# Minibinder mutations against toxin ParE1/3/4

The target is toxin ParE1/3/4 from Devosia enhydra.

Target sequence: MRLRTSLPAKTDIKRLYRASILNFGLAQADRYYDGLDRHLQHIARFPSYGTLRPDLGNLRLSRYGSHHVIYRVDENEIVVLRVLHGHQDVGDAF

Starting minibinder: DDEDEETEDERRRRRRLRRFRRFLLRRMRRLLRKVVEQVFRDGDEDLQELFDEVVDARVDVFFTYRYAESEEELEAAEEVLEALEARFEELEA

Modelled complex:
Amino acid sequence: MRLRTSLPAKTDIKRLYRASILNFGLAQADRYYDGLDRHLQHIARFPSYGTLRPDLGNLRLSRYGSHHVIYRVDENEIVVLRVLHGHQDVGDAF
Amino acid sequence: DDEDEETEDERRRRRRLRRFRRFLLRRMRRLLRKVVEQVFRDGDEDLQELFDEVVDARVDVFFTYRYAESEEELEAAEEVLEALEARFEELEA
């Protein structure tokens, strides 16, 4: 299934990537990015992988590292909505 | 057969776009490495702004190609990268 990254999710990823470079160096940040990409490819192959959150609508949550990938499964595509740190309240992000 | 020929042309186009994207990502990583080294040395506000812009541009290319197939987007990203490279050279001097 096709997967698309929303503008808010891109902003989240930019923040994550920048922080990873500054805290752990470029090589470590790139490894995290490669892992995130593989995680998104897995979701694209298995759209029901993430835990459904009916209290937030048709959203699903999937953990990657210390972050949650939040996505929606539409008829023809998956939309990644946010990539949030595990300490953030998912409800407040929506 | 016309559908087969169109499919082969589309496959060839996708391979070209993947190579182009990979090339841009490698150039951006090289620029980013140079910028990070200077930021840790100097901490200059102009270098910190350049760092943020290179990060933004690289993330846009990383995910745009994978989930959007647009040569125009990659060409625009190349123009952004060239401007950032020129700005770094100016700051380095």

All structures and binding effects described here are computed, not measured.

## The surface around target Y17 and I21

Round 1 tests L32->F/R66->Y, which is predicted to diminish binding sharply. Binder F32 keeps leucine's contacts with target I21 and L26 but loses Y17. Binder Y66 trades a salt bridge to target D37 and a hydrogen bond to Q41 for a hydrogen bond to D34. Either the poorer fit or the lost charge could be responsible.

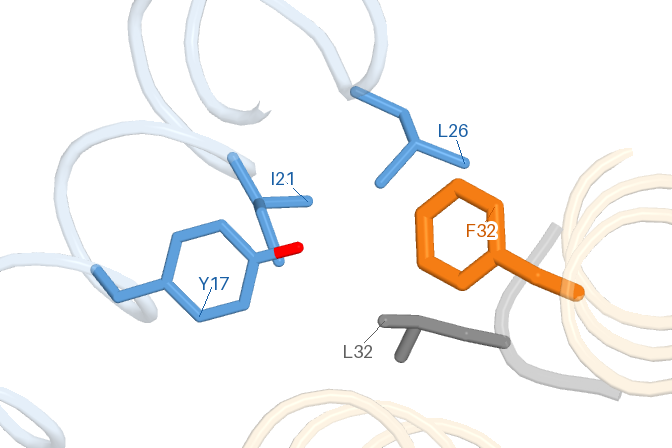
L32->F beside target Y17, I21 and L26, with the old side chain gray, the new one orange and target residues blue. Each close-up shows one of several predicted models, with close polar atoms joined by dashes; the discussion ignores those that don't recur across predictions.

Round 2, D1->S/R58->K, is predicted to boost binding and becomes the current lead. Binder position 1 has no stable target contact either way. On helix 2, K58 retains arginine's hydrogen bond to target Y17 and salt bridge to D30, and also rests against Y17. Lysine's slimmer tip may fit better here, though the mutations are not tested separately.

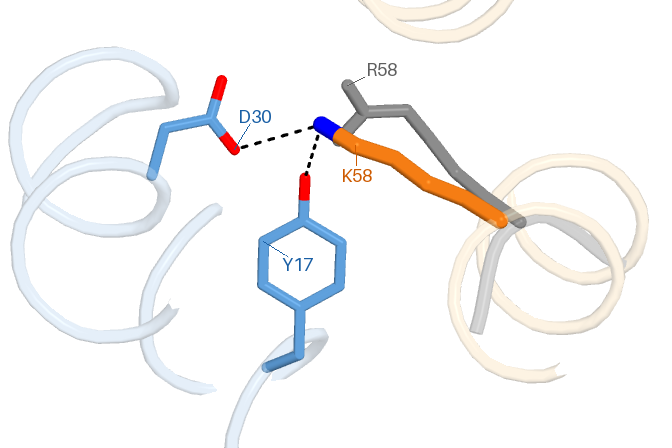
R58->K with target Y17 and D30.

In round 3, F20->W/F51->L leaves predicted binding about unchanged, and neither mutation is kept. Binder position 20 stays off the target. F51 covers target R18, I21 and L22, whereas leucine only grazes L22. New packing by binder K58 and F63 may compensate.

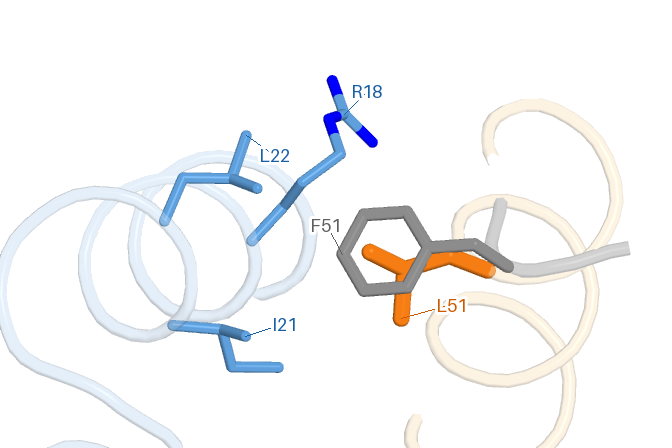
F51->L with target R18, I21 and L22.

For round 4, L32->W/F62->M, the predicted effect is strongly negative. Binder W32 adds contacts with target I21 and D30, but binder R29 loses its salt bridge to D30. Binder M62 keeps target Y33 and gives up D37. The bulky tryptophan may disturb its neighbors, so touching more of the target need not help.

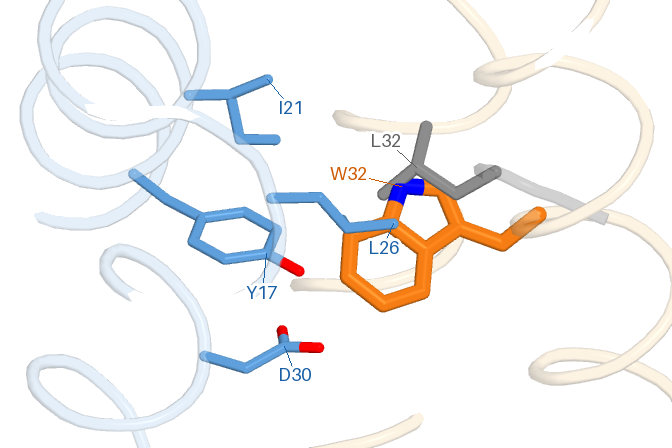
L32->W with target Y17, I21, L26 and D30.

## Helix 2 and its junction with helix 3

With F63->H/Y67->M in round 5, the design is predicted to bind more weakly. Binder F63 lies against target T5, I13 and L40, while the smaller, more polar histidine reaches only I13. Binder M67 preserves tyrosine's contact with target L3, making the lost hydrophobic packing at 63 the likelier cause.

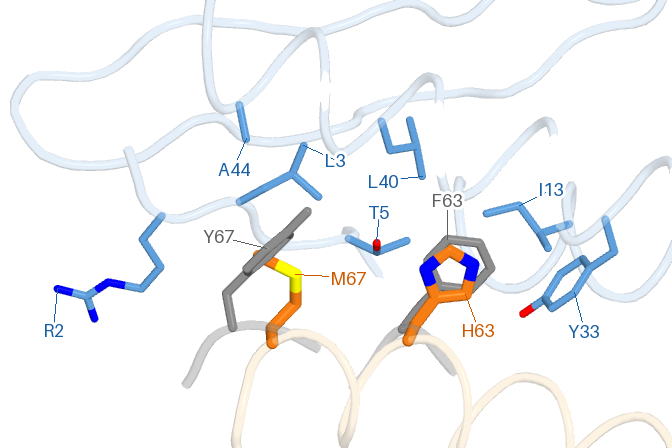
F63->H/Y67->M with target residues including L3, T5, I13 and L40.

Round 6 introduces R21->K/K58->L and is predicted to diminish binding. Binder position 21 makes no lasting contact before or after. L58 still leans on target Y17, but it can neither hydrogen-bond to it nor pair with D30. This suggests that lysine's charged tip matters.

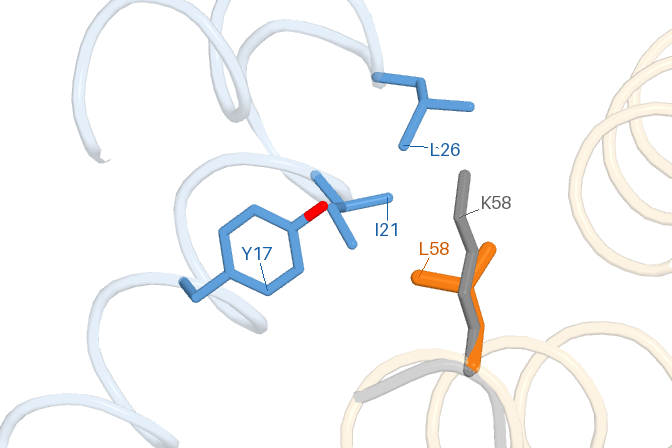
K58->L near target Y17, I21 and L26, with the old binder superimposed on the new pose.

The round 7 design, T64->D/A68->N, is predicted to bind more tightly and becomes the current lead, retaining S1 and K58. In the binder loop after helix 2, T64 has no stable partner, while aspartate packs against target K10 and forms a salt bridge. Nearby, binder F63 gains a backbone hydrogen bond to target T5 and contact with L36, although binder R66 loses its salt bridge to D37. N68 stays off the target, so the new charge pair is the more plausible contributor.

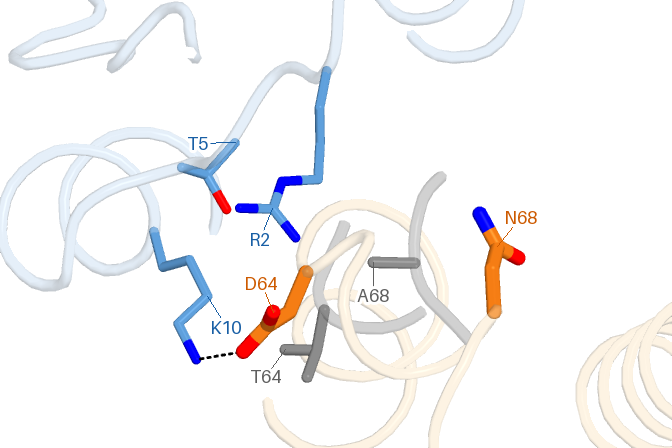
T64->D/A68->N with target R2, T5 and K10.

## Binder aromatics and the target's helices

In round 8, the predicted effect of F51->I/E69->L is negative. Binder I51 only brushes target L22, giving up the ring's coverage of R18 and I21, and position 69 loses a marginal contact with target R2. Leucine at 51 sheds similar packing without penalty in round 3, so the accompanying loss of binder Y65's contacts with target L3 and D37 may matter too.

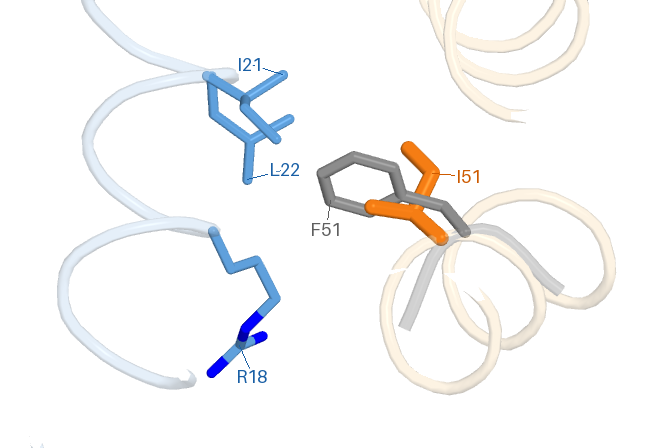
F51->I with target R18, I21 and L22.

Round 9, F51->P/F62->A, is predicted to diminish binding. Binder P51 loses steady contact with the target, and proline may also strain helix 2. In the current lead, F62 rests on target D34 and D37, while alanine scarcely reaches D37. Both mutations remove packing surface, and their effects cannot be separated.

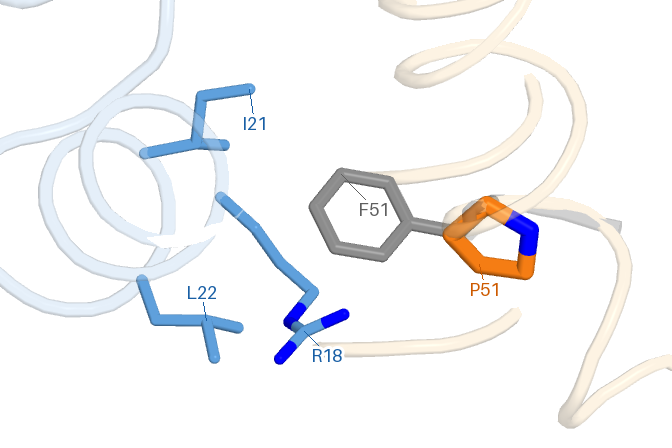
F51->P with target R18, I21 and L22.

R29->E/F62->Y, in round 10, has a roughly neutral predicted effect and is not carried forward. Binder E29 gives up the salt bridge to target D30. Y62 keeps a ring against target D37 and hydrogen-bonds to D34. Either the bridge is dispensable or the new bond offsets its loss.

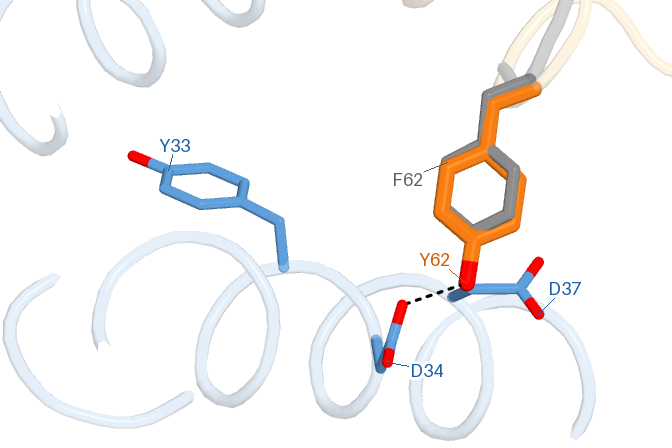
F62->Y with target Y33, D34 and D37.

## Helix 3 and the target strand

Round 11 makes L32->V/Y65->F, and the design is predicted to bind far more weakly. The shorter binder V32 keeps target L26 but loses Y17. Binder Y65 packs against target L3, T5 and L40 and hydrogen-bonds to D37, whereas phenylalanine holds none of these contacts. Tyrosine's hydroxyl may be what anchors the ring.

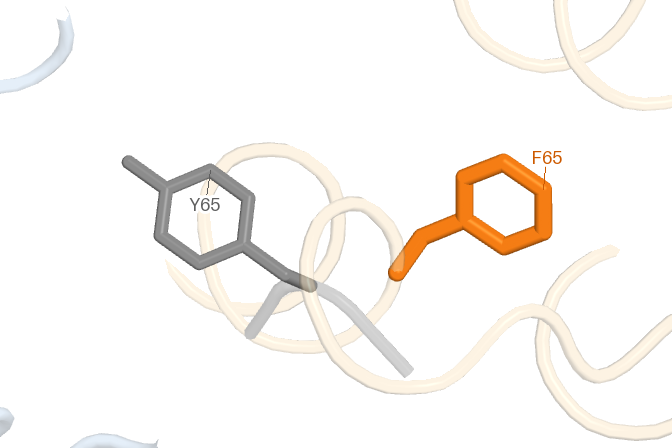
Y65->F, with the old binder superimposed on the new pose and no target residue close enough to draw.

The predicted effect of D52->E/Y65->F in round 12 is negative. Binder E52 still touches target R18 but loses the salt bridge. F65 again leaves the target, and binder F63 again loses its backbone hydrogen bond to T5. This repetition with a different partner mutation supports an anchoring role for the hydroxyl.

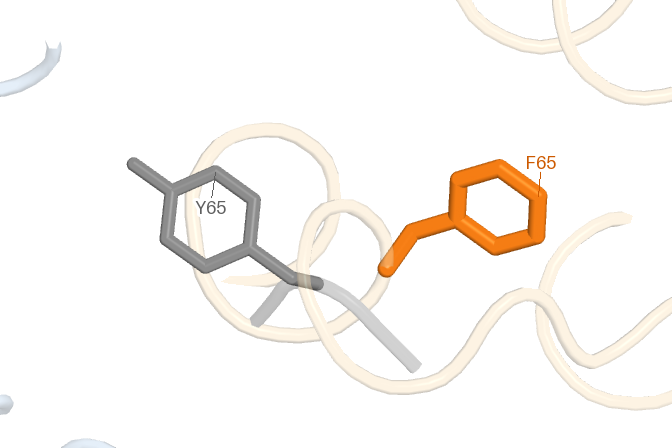
Y65->F in the new pose with the old binder overlaid, and no target residue near enough to show.

## Charges and packing along helix 2

Round 13 combines K58->F/F63->W and is predicted to diminish binding greatly. Like leucine earlier, binder F58 touches target Y17 without the polar bonds to Y17 and D30. Binder W63 gains a hydrogen bond to target Y33 but loses L36, D37 and the backbone bond to T5. The larger ring may sit poorly here, compounding the lost charge.

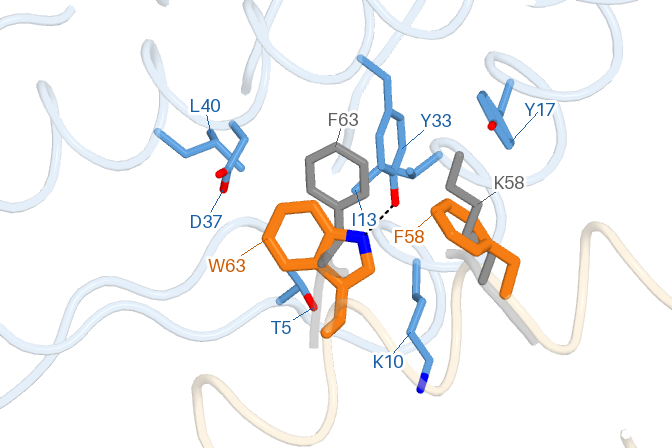
K58->F/F63->W with target residues including T5, I13, Y17, Y33, D37 and L40.

For D52->E/V55->D in round 14, the predicted effect is strongly negative. Binder E52 keeps the salt bridge to target R18 but no longer packs against it. Position 55 moves from target R18 to Y17 and hydrogen-bonds to Y33, while binder L32 and F51 lose target L26 and L22, respectively. A charge in place of valine may be shifting the binder off its hydrophobic contacts.

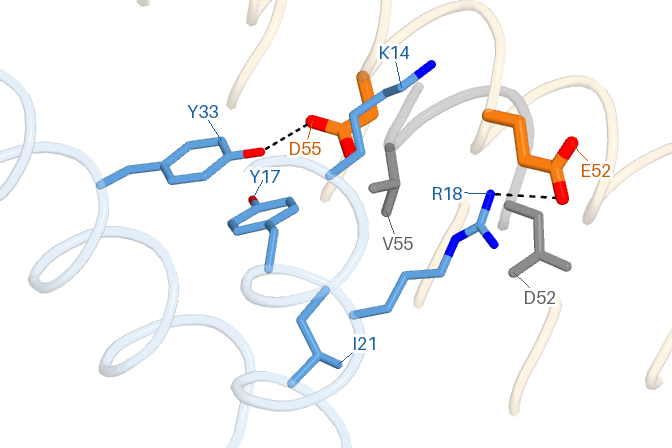
D52->E/V55->D with target K14, Y17, R18, I21 and Y33.

With K58->R/D64->E, the round 15 design is predicted to bind much more weakly, although both charges are conserved. Binder R58 keeps its polar bonds but stops packing on target Y17, and E64 keeps its salt bridge but stops packing on target K10. Binder D60 also loses its bridge to K10, and F63 its backbone bond to T5. Side-chain length and shape appear to matter alongside charge.

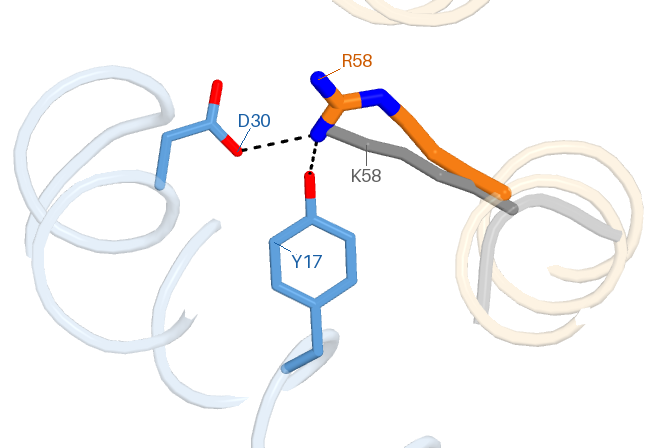
K58->R with target Y17 and D30.

Round 16, F51->I/V55->A, is predicted to diminish binding. Binder I51 only skims target I21, and A55 contacts target Y17 instead of R18. Binder D52 also loses its salt bridge to R18. Shrinking both side chains probably leaves this patch less well supported.

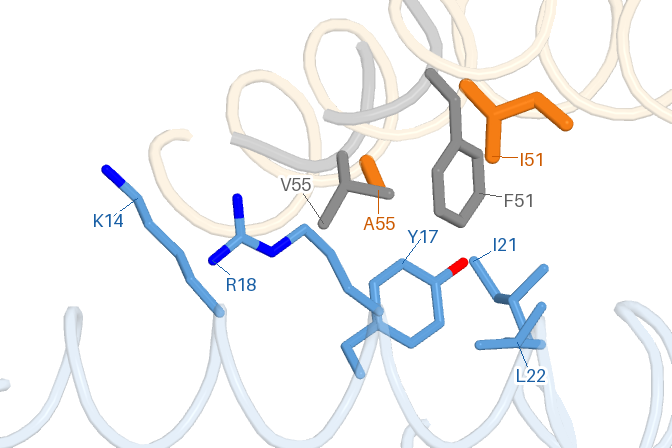
F51->I/V55->A with target K14, Y17, R18, I21 and L22.

## What the predictions favor

The best design is the round 7 lead, carrying D1->S/R58->K/T64->D/A68->N. It is predicted to bind much more tightly than the starting design, with a confidently modelled interface.

Final sequence: SDEDEETEDERRRRRRLRRFRRFLLRRMRRLLRKVVEQVFRDGDEDLQELFDEVVDAKVDVFFDYRYNESEEELEAAEEVLEALEARFEELEA

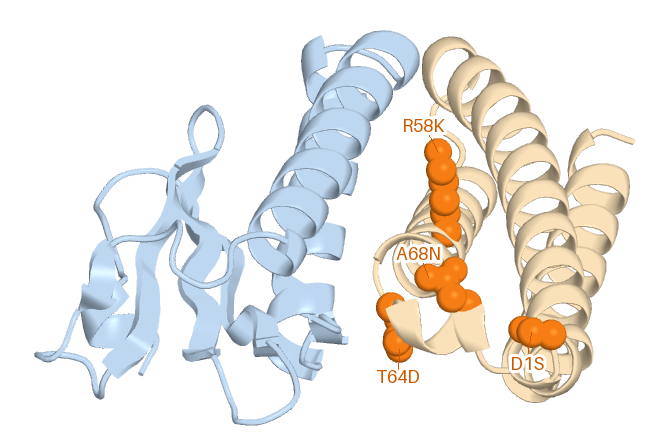
The final complex, with the target pale blue, the binder pale orange and side chains that differ from the start as orange spheres.

Every round changes two residues, so preferences at single positions are inferences. The predictions favor hydrophobic side chains of matching size along the target's helices: binder L32 against target Y17 and L26, F51 over R18, I21 and L22, V55 against R18, and F63 among I13, Y33, L36 and L40. Binder V59, never mutated, covers target I13, K14 and Y17. Leucine at 51 and tyrosine at 62 each appear tolerable in the pairing tested.

Around this packing, the predictions favor complementary polar groups with the right reach. Binder K58 links target Y17 and D30, binder D52 pairs with target R18, and binder D60 and D64 pair with target K10. Binder Y65 supplies both a ring for target L3, T5 and L40 and a hydroxyl for D37.

The predictions argue against aromatics or valine at binder position 32, isoleucine or proline at 51, aspartate or alanine at 55, uncharged residues at 58, histidine or tryptophan at 63, and removing the hydroxyl at 65. Even charge-preserving swaps deserve caution, as designs with glutamate at 52 or 64, or arginine restored at 58, are all predicted to bind more weakly.